The chemical problem at this site is that greasy and polar groups sit side by side. The target, an outer membrane protein beta-barrel domain-containing protein from Flavobacteriaceae, presents aromatic and aliphatic side chains among carboxylates and amides, so a binder has to cover the former without stranding the latter.

Target sequence: MKKTIIKKGIILATIILSSISLKAQIKYGVQLHGTLNTASFTAETDTSPEKDWKFGYGGGLFAEITVSKAFYLRPSINYLQKGAKVAEDFVIEGGNTSTQESRVNLNYIEVPVVLIYNIGNTSSKWYVGVGPSFGYGISGKAEVFETTHIGSQTHTEFYDAKAFKNIEDGGAGFKRFDFGLNAVVGVHVLEKGMIQLGYIHGLSNIANKDDFQGNKYNNRSIMLTLGYRFK

Starting binder, a 78-residue minibinder: MSSAAAFFYNVPPLELRIKNLEEMRDDLAEALENGEELSPELYEAYLRAKEALETGDTKAINRAVQFRYLYRKWKARR

All structures and effects here came from computation, and none was measured in an experiment. Each design was built on and compared with the best one so far, which I call the template.

Once p.Phe8Leu + p.Arg77Gln was introduced, the binder became a much weaker one in the prediction. Binder Phe8, in helix 1, had rested against target Val86, Ser102, Val104, Ala142 and Val144, while Arg77 in helix 4 had no lasting partner. The variant could not be placed reliably on the target. Leucine may have covered that mostly nonpolar patch less well than a ring, but the pair left the cause open.

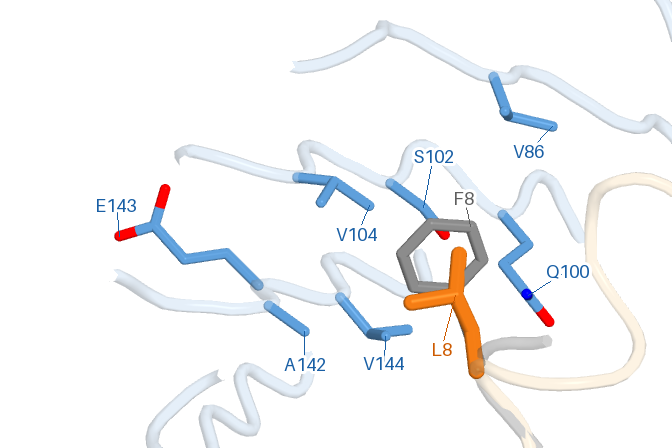
Binder p.Phe8Leu near target Val86, Val104, Ala142 and Val144, with the old side chain gray, the new one orange and target residues blue. Only one of the repeated predictions is pictured each time, with dashes for its possible hydrogen bonds; a bond that most other predictions lack is treated as absent in the text.

Provided p.Pro12Ile + p.Lys75Arg was present, the binder's hold was expected to loosen greatly. Binder Pro12, in a loop, had leaned on target Tyr159, and Lys75 in helix 4 on target Glu93. No dependable complex emerged. Proline both restrains a backbone and sits well against aromatic rings, so its loss was a plausible cause, though not an isolated one.

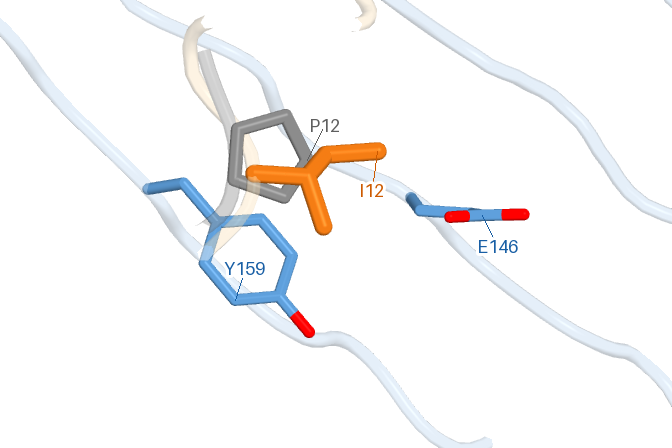
Binder p.Pro12Ile with target Glu146 and Tyr159.

The model suggested that p.Phe7Arg + p.Lys59Tyr left affinity far lower than before. Binder Phe7, in helix 1, had nestled among target Phe41, Ala207, Phe212, Asn215, Lys216 and Tyr217, and Lys59 in helix 4 had lain against target Glu168. The variant's position was uncertain, and either change could have been responsible.

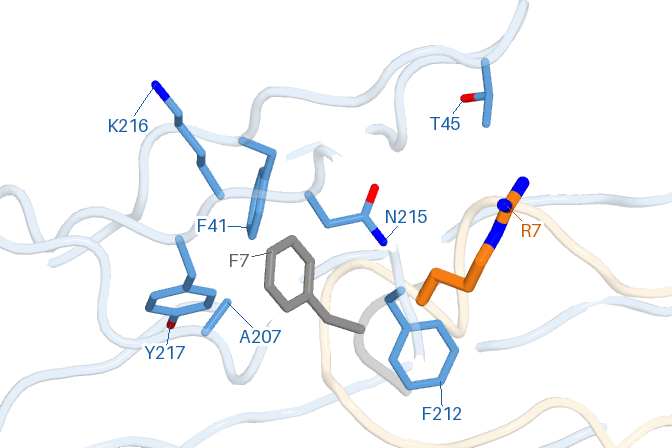
Binder p.Phe7Arg among target Phe41, Phe212, Lys216 and Tyr217.

The p.Phe7Arg variant, with no other change, was predicted to lose much of its affinity. It too lacked a credible binding mode, so this mutation was sufficient by itself. I infer that the largely aromatic pocket of target Phe41, Phe212 and Tyr217 suited a neutral ring better than a flexible, charged chain that is costly to strip of water.

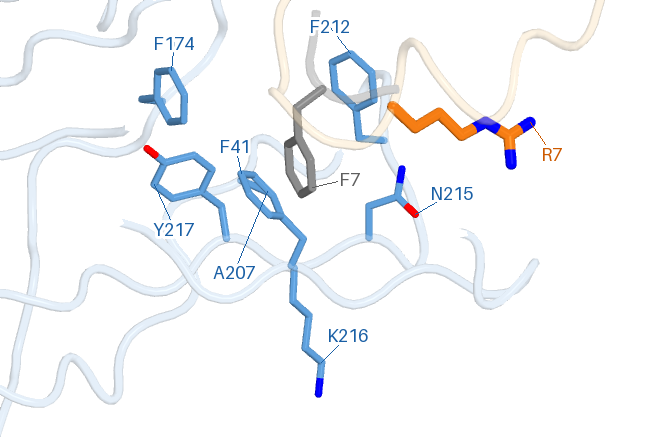
Binder p.Phe7Arg with target Phe41, Phe174, Phe212 and Tyr217.

The p.Ser2Ile + p.Leu16Val variant was set against the template, and its computed binding was far superior. Binder Ser2, in the N-terminal loop, had hydrogen bonded to target Asn215. Ile2 made a backbone hydrogen bond to that residue and also laid nonpolar surface against it. In helix 2, binder Val16 touched target Tyr159 as leucine had.

Elsewhere, binder Ala5 reached target Pro49, binder Tyr9 hydrogen bonded to target Glu88, and binder Arg63 gained a backbone hydrogen bond with target Gln213. Binder Ser3 lost its bond to Glu88, and Phe7 its contact with target Ala207. The N-terminus may have seated better, but neither mutation could take sole credit. Both were carried forward in the new template.

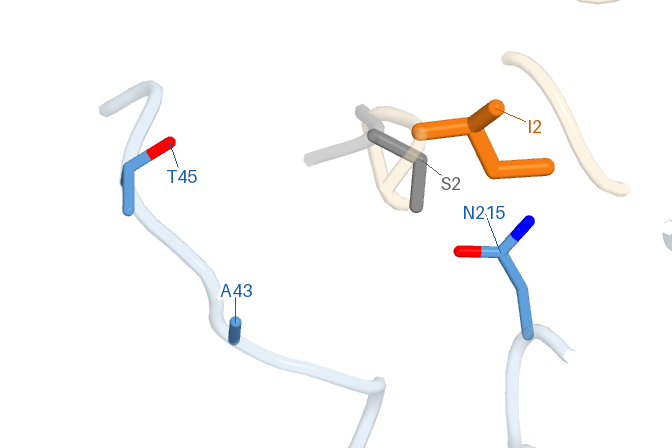
Binder p.Ser2Ile beside target Ala43, Thr45 and Asn215.

Once p.Ile2Ser + p.Val11Phe was introduced, the modelled binder became far weaker. Binder Ile2 had held target Asn215, and loop residue Val11 had fitted against target Ala142, Val144, Tyr159 and Asp160. No convincing arrangement replaced those contacts. Serine at position 2 had allowed a complex in the starting design, so I suspect crowding by Phe11, although it was not tested alone.

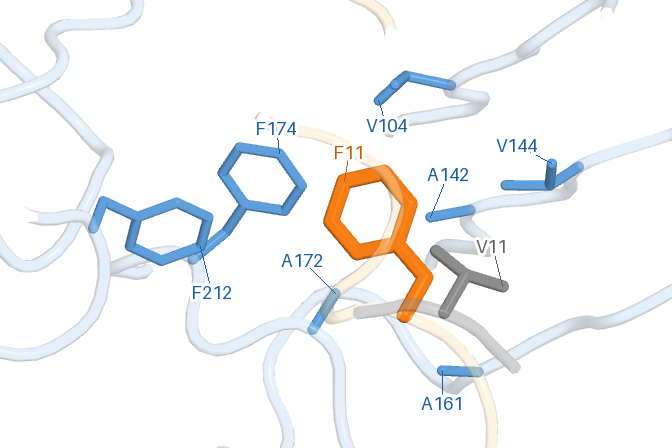
Binder p.Val11Phe near target Val104, Ala142, Val144 and Phe174.

Provided p.Ser3Leu was present, the predicted hold loosened sharply. Binder Ser3, in the N-terminal loop, had only grazed target Pro49 and Glu88. Leu3 instead met target Val144, and the binder shifted. Its Ile2 left target Asn215 for Phe90, its Ala5 left target Pro49, its Phe7 gained target Phe174, and its Lys59 formed a salt bridge with target Asp169. The extra grease apparently favored a different seating whose gains did not repay the losses.

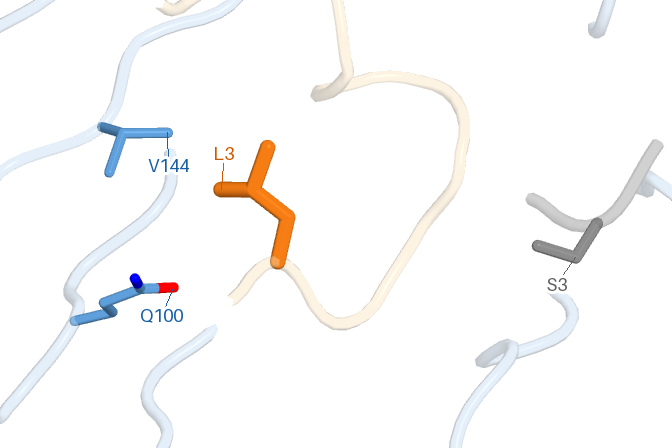
Binder p.Ser3Leu with target Gln100 and Val144, the old binder laid onto the new pose.

The model put affinity with p.Ala4Tyr + p.Arg17Leu far lower than before. Binder Ala4, in helix 1, had tucked its methyl against target Phe41 and Val86, whereas Arg17 in helix 2 had just brushed target Ile167. The variant found no trustworthy placement. Tyrosine may have been too large for the gap, but the helix 2 change could also have mattered.

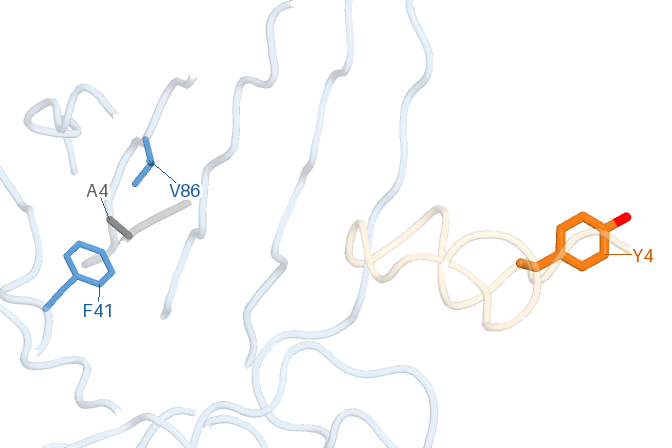
Binder p.Ala4Tyr with target Phe41 and Val86, the variant laid onto the earlier design's pose.

The p.Phe67Tyr + p.Arg72Tyr variant was expected to keep about the affinity of the template. Both positions lay in helix 4. Binder Tyr67 retained phenylalanine's contact with target Gln213 and added a hydrogen bond to it. Binder Tyr72 stayed against target Phe90 but gave up arginine's hydrogen bond to target Gln100 and salt bridge with Glu146. The changes may have cancelled, or each may have mattered little. Neither was kept.

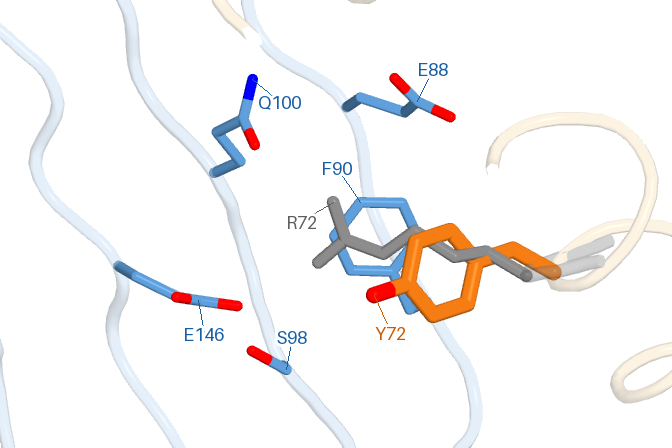
Binder p.Arg72Tyr near target Glu88, Phe90, Gln100 and Glu146.

Set against the template, p.Lys59Ser showed far inferior predicted binding. Binder Lys59 had lain alongside target Glu168, and with serine the complex could not be modelled convincingly. Lysine's reach and its charge near a carboxylate may both have helped, but that modest contact did not explain so large an effect.

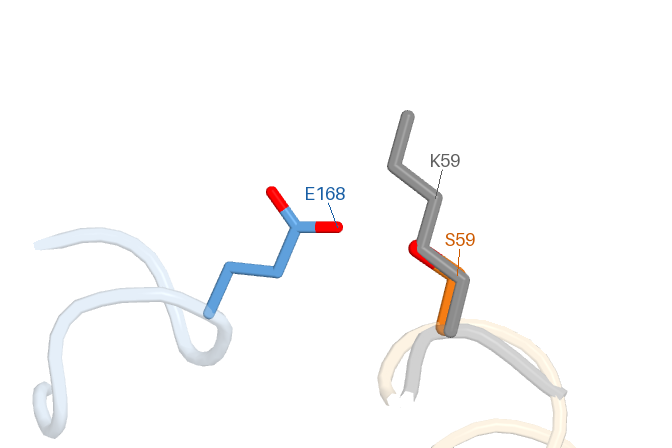
Binder p.Lys59Ser and target Glu168, the variant laid onto the earlier design's pose.

With p.Ala4Thr + p.Lys73Arg introduced, the binder became much weaker by computation. Binder Thr4 kept target Phe41 and Val86 and added Pro49. In helix 4, Lys73 had skimmed target Asp46, Ser48 and Phe90, while arginine had no regular partner. Binder Ala5 gained a backbone hydrogen bond with target Glu88 and Phe8 met target Val144. However, binder Met1 left target Ala43, Ile2 lost its bond to target Asn215, and Ala5 left Pro49. A branched residue at position 4 may have unsettled the N-terminus, though Arg73 could not be excluded.

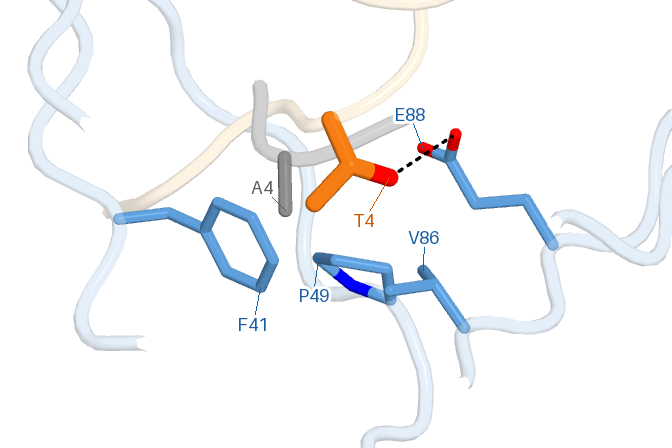
Binder p.Ala4Thr among target Phe41, Pro49, Val86 and Glu88.

Provided p.Ala4Ile + p.Arg48His was present, the hold was modelled as far looser. Binder Ile4 also added target Pro49 to Phe41 and Val86, while His48 in helix 3 lost arginine's hydrogen bond to target Gln213. Binder Ser3 took over the bond to target Glu88 from Tyr9, and binder Phe7 regained target Ala207. Binder Phe8 traded target Val86 for Val144, and Ala5 again left Pro49. Extra bulk at position 4 may have nudged helix 1, but the lost arginine bond was another candidate.

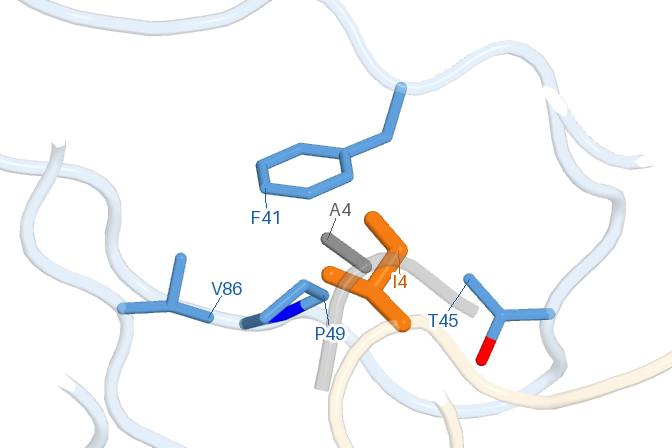
Binder p.Ala4Ile among target Phe41, Thr45, Pro49 and Val86.

The model suggested that p.Phe8Leu alone left affinity far below the template's. Binder Phe8 had here covered target Val86, Ser102, Val104 and Ala142, and leucine gave no reliable complex. This isolated a mutation previously seen only in a pair. Hydrophobicity was evidently not enough, and the ring's broad, flat shape probably mattered.

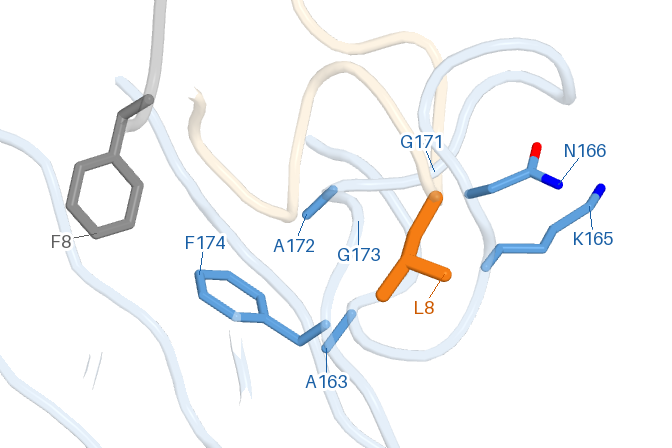
Binder p.Phe8Leu with target Ala163, Lys165, Ala172 and Phe174, the variant laid onto the earlier design's pose.

The p.Lys59Asn variant was predicted to lose a great deal of affinity. In place of binder Lys59 resting on target Glu168, there was again no well-defined complex. Asparagine, like serine, is shorter than lysine and neutral, so these designs could not separate length from charge. Both also favor helices less, which might have affected the binder's own fold.

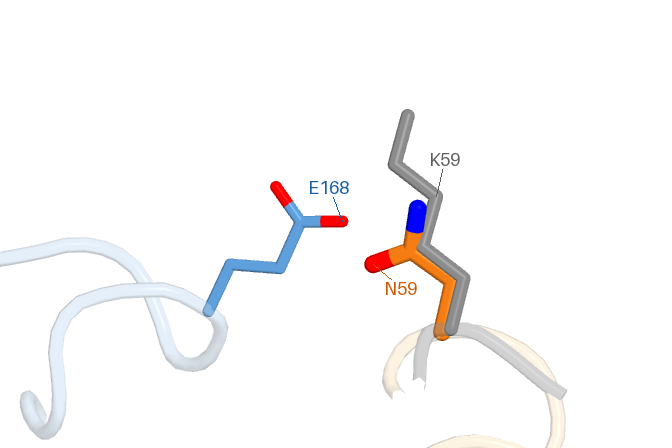
Binder p.Lys59Asn and target Glu168, the variant laid onto the earlier design's pose.

When p.Arg72His was set against the template, its computed binding was superior. Binder His72 gave up arginine's links to target Gln100 and Glu146, remained against Phe90, and now both touched and hydrogen bonded to Glu88. The compact imidazole seemed to serve the neighboring ring and carboxylate together, whereas tyrosine had engaged only Phe90. This mutation was carried forward.

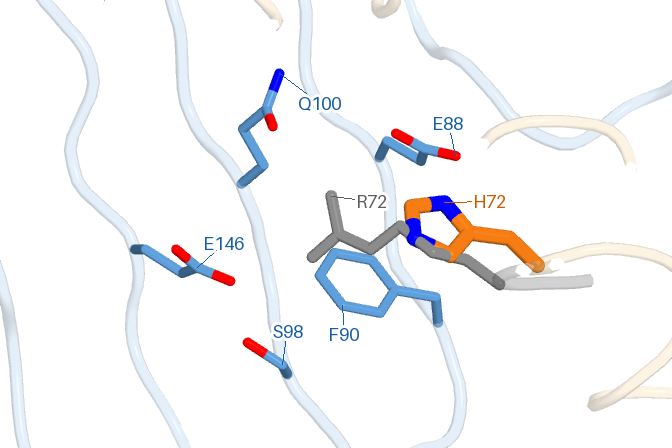
Binder p.Arg72His near target Glu88, Phe90, Gln100 and Glu146.

Once p.Met1Asp + p.Phe7Tyr was introduced, the binder was expected to be far weaker. Binder Met1 had rested on target Thr42 and Ala43, and Phe7 among target Phe41, Phe212, Asn215, Lys216 and Tyr217. The variant's placement was unresolved. A buried hydroxyl at position 7 or a carboxylate replacing the nonpolar methionine could each have been costly.

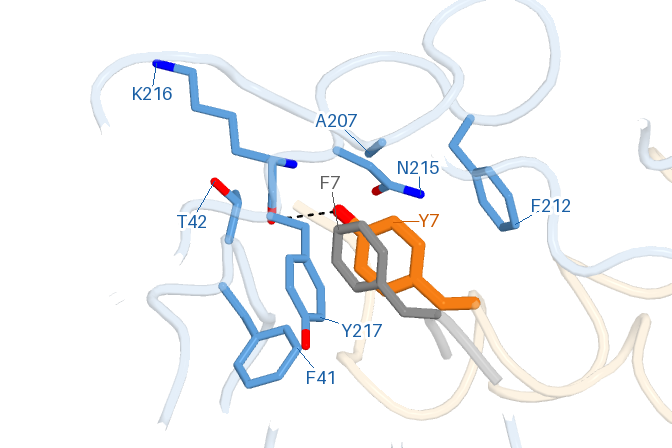
Binder p.Phe7Tyr among target Phe41, Thr42, Phe212 and Tyr217.

The best design overall was therefore p.Ser2Ile + p.Leu16Val + p.Arg72His, with a confidently modelled interface and predicted binding far better than at the start.

Final binder: MISAAAFFYNVPPLEVRIKNLEEMRDDLAEALENGEELSPELYEAYLRAKEALETGDTKAINRAVQFRYLYHKWKARR

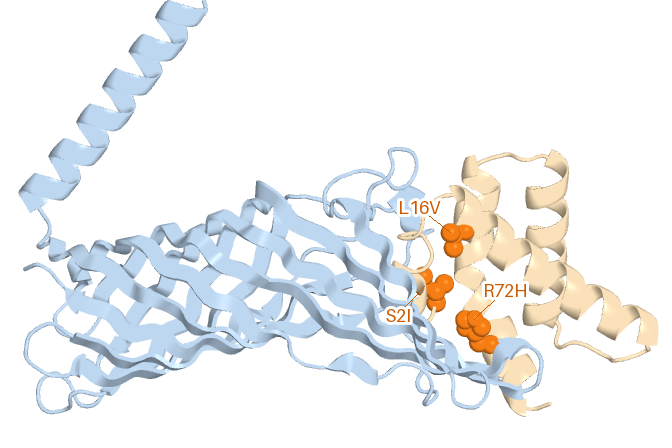
The whole final complex, target pale blue and binder pale orange, with side chains that differ from the start as orange spheres.

For this target, the predictions favored two phenylalanines on binder helix 1: Phe7 in the pocket of target Phe41, Phe212 and Tyr217, and Phe8 across target Val86, Val104 and Ala142. They also favored a small polar residue at binder position 3, lysine at 59 beside target Glu168, and histidine at 72 against target Glu88 and Phe90. Binder Ile2 at target Asn215 and Val16 at target Tyr159 were favored as a pair. Keeping binder Met1, a small Ala4, and Val11 and Pro12 against Tyr159 looked prudent, though that evidence came only from paired mutations.

The clearest things to avoid, by these predictions, were arginine at binder position 7, leucine at 3 or 8, and short neutral side chains at 59. A new contact was not in itself a gain, particularly when it came with a rearranged N-terminus.